The surface this nanobody covers on its target, a HEPN domain-containing protein from Bacteroidota, is mostly helical, mixing hydrophobic side chains with acidic residues and arginines. Every structure and binding effect described here is computed rather than measured.

Target sequence: MRQQMDEESIQALVSYRMKRAKETLHEADILIKDNCYNAAVNRLYYACYYAVIALLVKNHITAQTHDGVKQMFGMHFVLTGKIDRRYSRFYSQLFNDRMSGDYDDFLFYDEDMLSELRPLSEEFITVIENII

Starting nanobody: EVQLVESGGGLVQAGGSLRLFCAASGFAVSDARISWLRQAPGKRREWVALIRPTGSTEYADSVKDRFTISRDNAKNTVSLQMNSLKPEDTAIYFCARGLYKLDPDDDDNYALWGQGTQVTVSS

Backbone model:
């Protein structure tokens, strides 16, 4: 049975999670400058993740796992047309890359890859912020 | 009003040159991987060239050394200079914004397409 939060508490949590999204994006920028590209990909995933869970809690949607978060985002916002399908594909790719970057010693990211990921991550967060 | 619009297509003699343009609105081309693809009648769409935010470029083997992709950030355009054109270069040419990474030949990797511009190379 889901606990009921009042709207002020929900808004505070939404604001906190969106703040975390932007702070985490800045962490990725620091890592990119230091050529720590695998670590930067990890931070880009979490930046987007914080935005998604802000959106979910705003809409009273629960998810307990990273997979559950991805499923709920797709079901409630992408399939319904509230968010363009390209962002679902991007988030799924970033989700998968997070797993590879965390535990795969042979997966190497470079400046070219991060030059594509960084602007898309910011765009993703902005799109979510615009519908909260 | 996020869109890509191609221009510069036309009829050209074999051995000639042509320059295509892709104008973007609603986003900066410097933040995106922009690709050129082409589709000949009755064929699958095939990738031709791409330029990344870093400015790095890649080309399909069939056009390498004949085509050059470049970007003008001030005009928010990407262009494709096509030299030494052959009849087999005849196609509708599209510019497209790529999603992150992956096989440039997979149409599912592109999030935004222009409507295309016809290039016809006569012998």
């Amino acid at each position: 049975m889901r606990q009921q939060m009042d709207e002020e508490s929900i808004q505070a949590l939404v604001s906190y999670r969106m703040k975390r999204a932007k702070e985490t994006l800045h962490e990725a920028d620091i890592l990119i400058k230091d050529n720590c590209y695998n670590a930067a990909v990890n931070r880009l995933y979490y930046a987007c993740y914080y935005a998604v869970i802000a959106l979910l809690v705003k809409n009273h949607i629960t998810a307990q796992t990273h997979d559950g978060v991805k499923q709920m985002f797709g079901m409630h916002f992408v399939l319904t047309g509230k968010i363009d399908r390209r962002y679902s594909r991007f988030y799924s790719q970033l989700f998968n890359d997070r797993m590879s970057g965390d535990y795969d010693d042979f997966l190497f990211y470079d400046e070219d890859m991060l030059s594509e990921l960084r602007p898309l991550s910011e765009e993703f967060i902005t799109v979510i912020e615009n519908i909260i | 009003e996020v869109q890509l619009v191609e221009s510069g297509g036309g009829l050209v003699q074999a051995g000639g040159s042509l320059r295509l343009f892709c104008a973007a609105s609603g986003f900066a081309v410097s933040d995106a991987r922009i690709s050129w693809l082409r589709q000949a009648p009755g064929k699958r769409r095939e990738w031709v060239a791409l330029i990344r935010p870093t400015g790095s470029t890649e080309y399909a083997d069939s056009v390498k050394d004949r085509f050059t992709i470049s970007r003008d950030n001030a005009k928010n355009t990407v262009s494709l200079q096509m030299n030494s054109l052959k009849p087999e270069d005849t196609a509708i040419y599209f510019c497209a914004r790529g999603l992150y990474k992956l096989d440039p030949d997979d149409d599912d990797n592109y999030a935004l397409w222009g409507q295309g511009t016809q290039v016809t190379v006569s012998s």

Numbering runs sequentially along each chain, without an antibody scheme. Substitutions are always in the binder, and each candidate is built on and compared with the incumbent, the best design so far.

Relative to the starting design, Tyr100Met makes the nanobody a poorer predicted binder. In CDR3, Tyr100 hydrogen bonds to target Asp97 and lies against Leu117, whereas the methionine candidate has no reliable pose. Losing both the ring and its hydrogen bond donor is the likely cost.

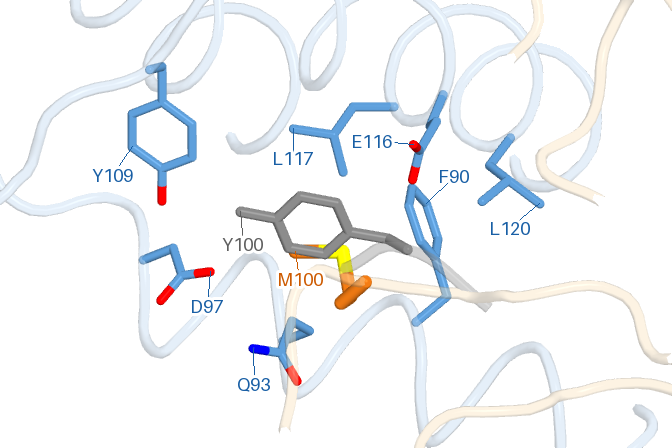
Tyr100Met near target Phe90, Asp97 and Leu117, with the old side chain gray, the new one orange and target residues blue. The close-ups each come from a single predicted structure, whose polar contacts are dashed; the text goes by what most predictions agree on, which may be fewer bonds.

With Pro53Asp and Tyr100Arg together, the complex is expected to form less readily. Pro53, in CDR2, rests on target Ser115 and Glu116, so aspartate may meet charge repulsion, while arginine brings a charge toward target Leu117. The candidate cannot be placed confidently, and either change could be responsible.

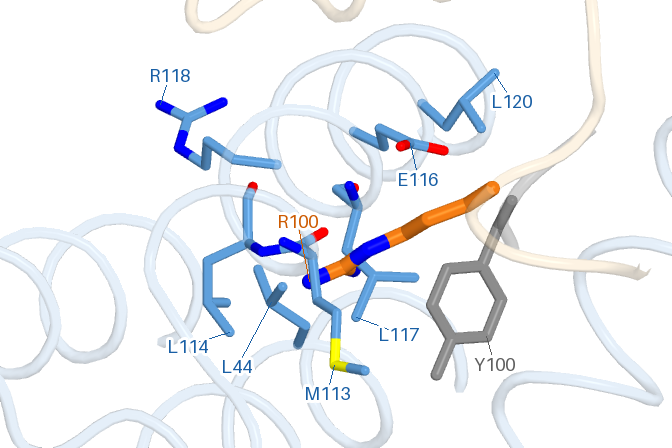
Tyr100Arg laid onto the earlier design's pose, near target Met113, Leu117 and Leu120.

Thr54Glu brings a loss of predicted affinity. This CDR2 threonine touches target Glu111 and Asp112 and hydrogen bonds to the latter. No convincing pose emerges with glutamate, plausibly because those carboxylates repel it.

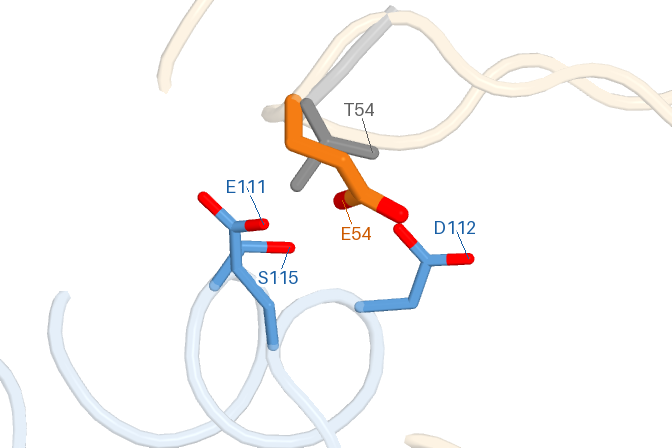
Thr54Glu laid onto the earlier design's pose, beside target Glu111, Asp112 and Ser115.

The modelled grip of the candidate carrying Arg33Tyr and Ser56Gly loosens. Arg33 in CDR1 forms a salt bridge with target Glu116, and Ser56 in CDR2 hydrogen bonds to target Asp112. The substitutions remove the charge and the serine hydroxyl, leaving the pose uncertain and their separate costs unknown.

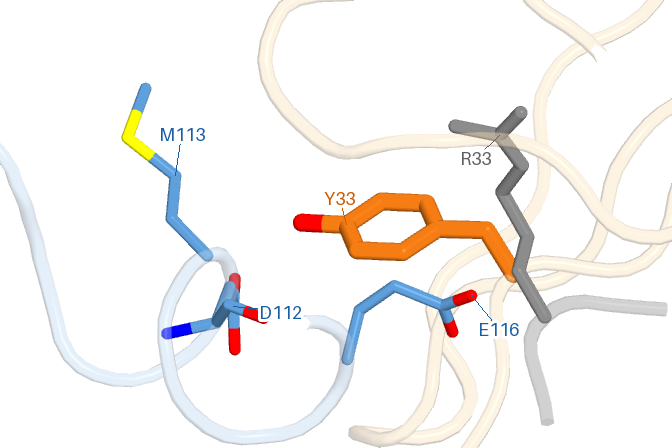
Arg33Tyr with target Asp112, Met113 and Glu116.

Asp31Tyr places below the incumbent in predicted binding. Asp31 of CDR1 leans on target Pro119. An aromatic ring can stack well on proline, but this candidate has no dependable pose, and the contacts do not explain the loss.

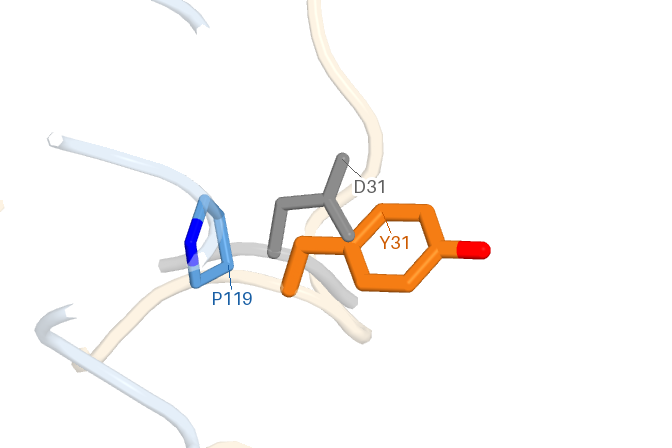
Asp31Tyr beside target Pro119.

Against the incumbent, still the starting design, Ala111Leu makes a far better predicted binder. This CDR3 position touches target Arg86 both before and after. Leucine probably fills space that alanine leaves open, burying more of the arginine's aliphatic stem. The substitution is carried forward.

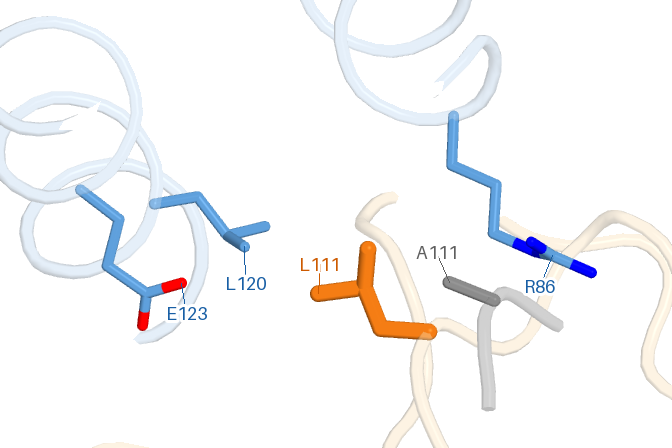
Ala111Leu with target Arg86, Leu120 and Glu123.

If the new incumbent takes Arg33Lys and Leu111Val, the complex is predicted to form much less readily. Lysine keeps the charge facing target Glu116 but has less reach, and valine shortens the side chain lying on target Arg86. Without a trustworthy pose or either change alone, the blame cannot be divided.

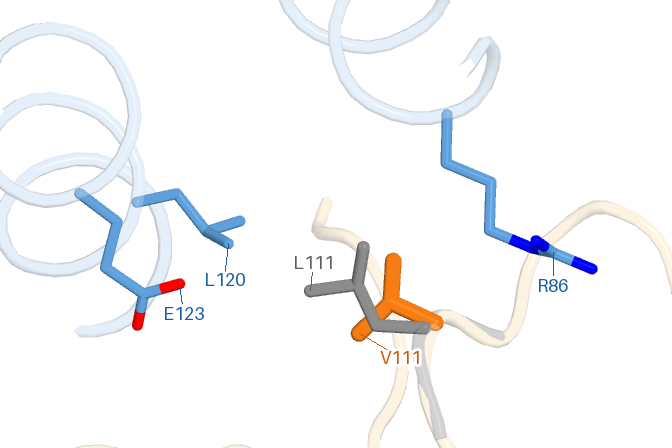
Leu111Val laid onto the earlier design's pose, near target Arg86, Leu120 and Glu123.

Thr54Val gives a large loss of predicted affinity. Valine nearly matches threonine in shape but cannot hydrogen bond to target Asp112, and the pose becomes unreliable. This suggests that the acidic patch needs a polar partner.

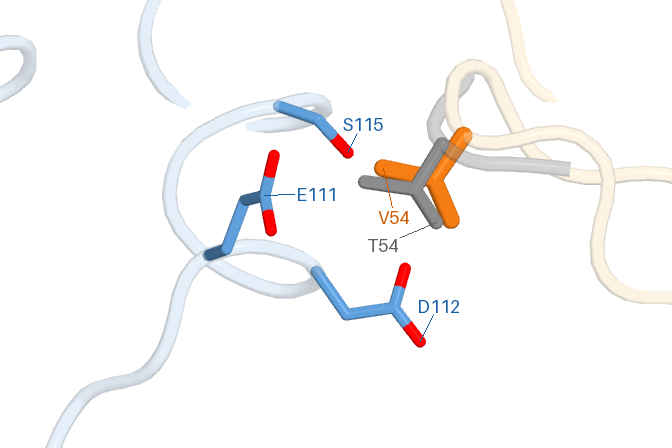
Thr54Val beside target Glu111, Asp112 and Ser115.

With Arg52Lys, the computed grip loosens sharply. Arg52 in CDR2 forms salt bridges with target Asp112 and Glu116, while the lysine candidate has no well-defined placement. Charge alone seems insufficient, and the reach and broad hydrogen bonding of the guanidinium group may matter.

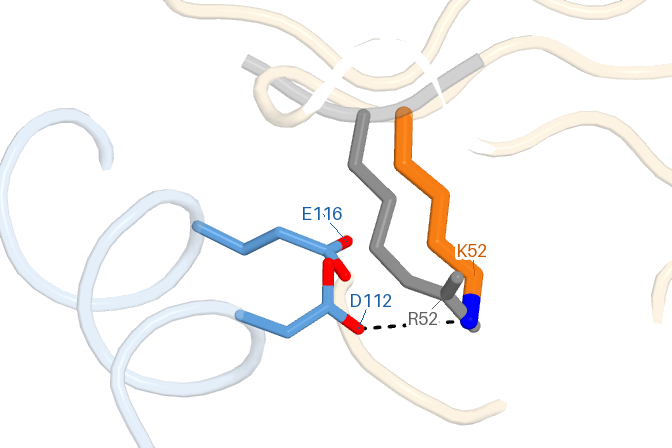
Arg52Lys with target Asp112 and Glu116.

Leu102Gly ranks above the incumbent in predicted binding and is kept. Although this CDR3 leucine touches target Gln93 in the starting design, it has no steady contact in the incumbent, nor does glycine. Nearby, binder Leu99 gains contact with target Arg89, and Tyr100 gains hydrogen bonds to the backbone of target Gln93 and Leu94. Glycine's flexibility may let the loop seat its neighbours better.

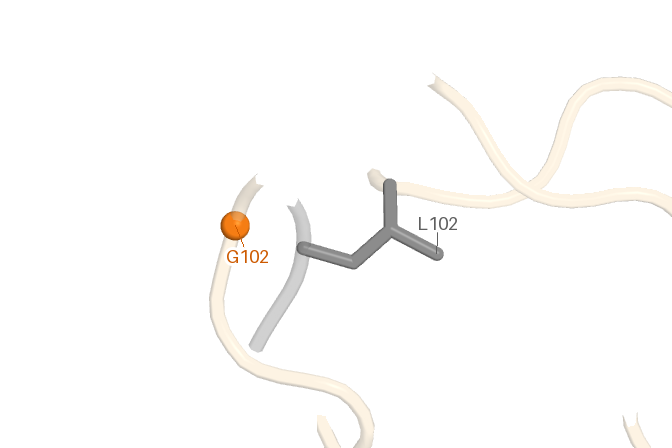
Leu102Gly, with no target residue close enough to be drawn.

Tyr100Phe with Leu111Phe makes a poorer predicted binder than this incumbent. At position 100, the hydrogen bonds to target Asp97 and the target backbone disappear, along with packing against Phe90, Met113 and Leu120. Binder Phe111 keeps target Arg86 and trades Tyr87 for Leu120, while binder Asp108 loses salt bridges to target Arg85 and Arg86. The missing hydroxyl is a reasonable suspect, though its effect is not isolated.

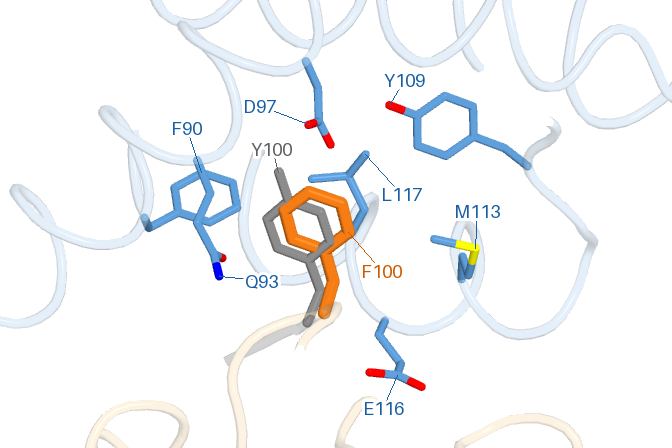
Tyr100Phe among target Phe90, Gln93, Asp97 and Leu117.

Given Pro53Ala and Tyr100Trp, the complex is expected to form far more readily. Tryptophan keeps the hydrogen bond to target Asp97 and the packing against Phe90, Gln93, Met113, Leu117 and Leu120. It gives up tyrosine's backbone hydrogen bonds and contact with target Glu116, but now presses against Leu94 and Asp97. Binder Ala53 gains a backbone hydrogen bond to target Glu116, presumably through the amide hydrogen that proline lacks.

Around them, binder Arg52 shifts its salt bridge from target Glu116 to Asp112, and binder Ser56 loses its hydrogen bond. Binder Val2 and Arg97 pick up target Arg86 and Leu120, respectively. Both substitutions are carried forward, and neither can claim the gain alone.

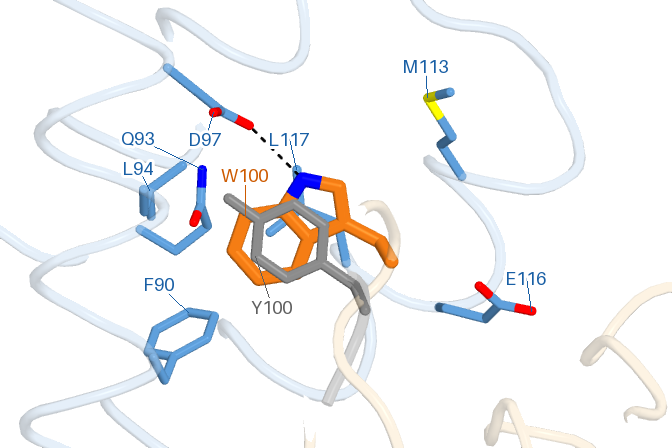
Tyr100Trp among target Phe90, Leu94, Asp97, Met113 and Leu117.

Arg52Asn with Trp100Val produces a steep drop in predicted affinity. Asparagine cannot form the salt bridge to target Asp112, and valine offers neither the indole's broad surface nor a donor for target Asp97. Either could explain why no credible pose remains.

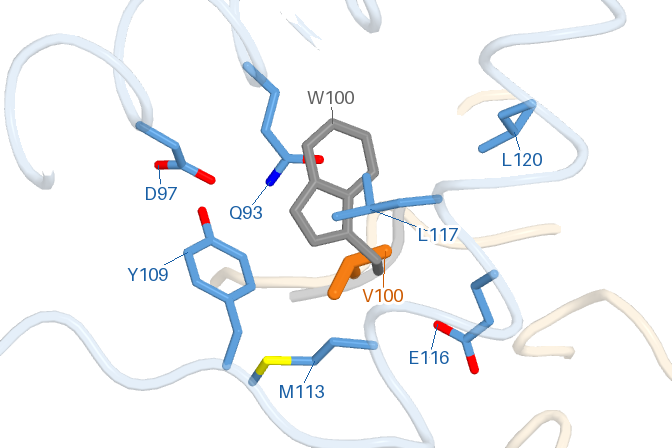
Trp100Val near target Gln93, Asp97, Met113 and Leu117.

The predicted grip of the Arg97Tyr candidate slackens greatly. Binder Arg97, in CDR3, lies on target Leu120 and pairs with Glu123. Tyrosine might supply packing but lacks the charge, so the salt bridge probably matters, although the new pose is too uncertain to confirm it.

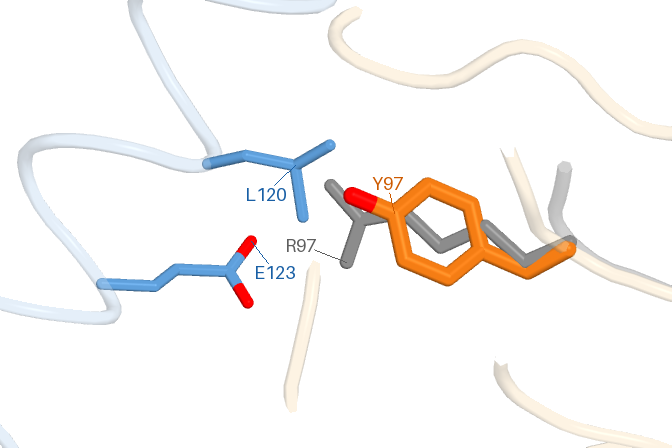
Arg97Tyr laid onto the earlier design's pose, beside target Leu120 and Glu123.

Arg52Lys with Trp100Phe falls far below the incumbent in computed binding. Lysine retains the salt bridge to target Asp112, while phenylalanine loses the hydrogen bond to target Asp97 and packing against Leu94, Asp97 and Leu120. The contacts point toward the smaller ring, but Arg52Lys is costly alone in an earlier background and may contribute.

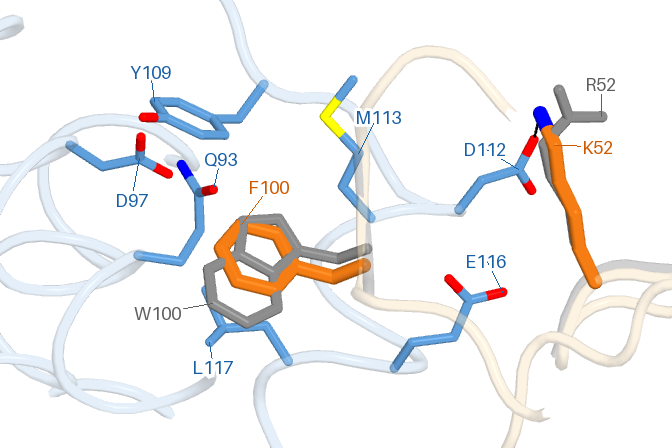
Trp100Phe and Arg52Lys with target Asp97, Asp112, Glu116 and Leu117.

Leu111Ile makes a binder predicted to be about equivalent to the incumbent. Leucine touches target Arg86, Arg89, Phe90 and Leu120; isoleucine keeps only Arg86 and Leu120. Similar hydrophobic bulk apparently suffices, and leucine stays.

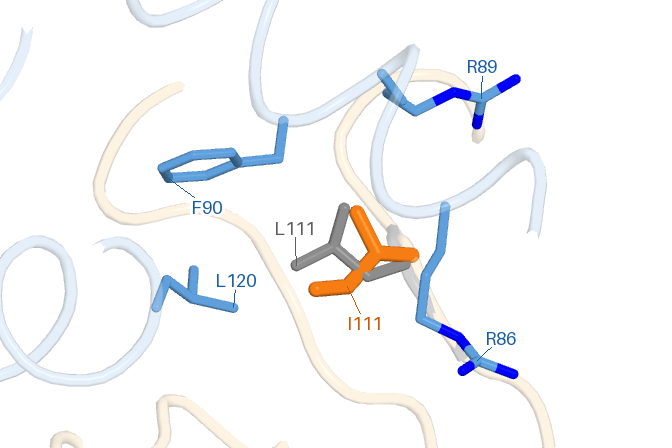
Leu111Ile with target Arg86, Arg89, Phe90 and Leu120.

If the binder takes Thr54Lys, the complex is expected to form about as readily. Lysine exchanges the hydrogen bond to target Asp112 for a salt bridge with target Glu111 and also reaches Ser115. Binder Asp108 gains a salt bridge to target Arg89, while binder Arg52 loses its own to Asp112. These trades seem to cancel, and threonine stays.

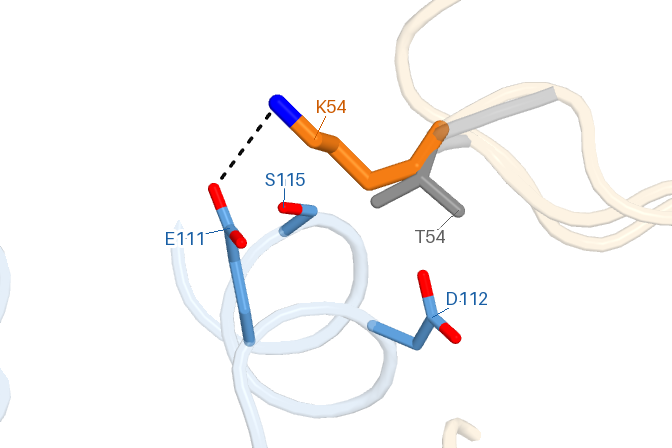
Thr54Lys beside target Glu111, Asp112 and Ser115.

The best design of the series carries Pro53Ala, Tyr100Trp, Leu102Gly and Ala111Leu. It ranks far above the start in predicted binding, with a confidently modelled interface.

Final nanobody: EVQLVESGGGLVQAGGSLRLFCAASGFAVSDARISWLRQAPGKRREWVALIRATGSTEYADSVKDRFTISRDNAKNTVSLQMNSLKPEDTAIYFCARGLWKGDPDDDDNYLLWGQGTQVTVSS

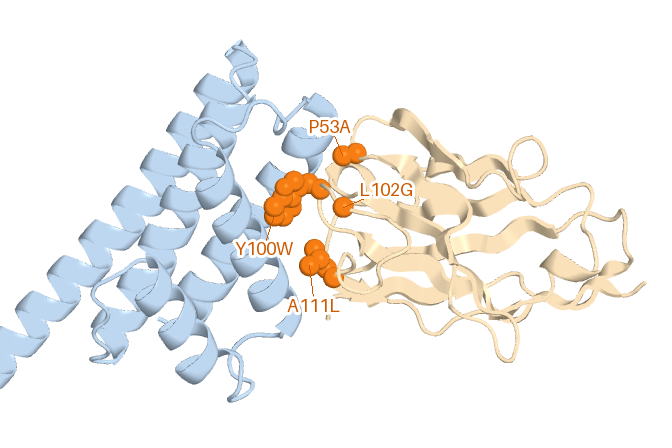
The whole final complex, with the target pale blue, the binder pale orange and side chains that differ from the start as orange spheres.

Against this target, the predictions favor a large aromatic side chain with a hydrogen bond donor at binder position 100, covering target Phe90, Leu94, Met113, Leu117 and Leu120 while engaging Asp97. Tryptophan, paired with alanine at 53, does best. They also favor leucine or isoleucine at binder position 111, against target Arg86 and Leu120, and glycine at 102, which appears to help indirectly.

Around that core, the favored binder keeps arginines at 33, 52 and 97, facing target Glu116, Asp112 and Glu123, and threonine or lysine at 54. On these predictions, the things to avoid are an acidic or purely hydrophobic residue at 54, lysine at 52, tyrosine at 31 or 97, and a side chain at 100 that gives up the ring or the donor.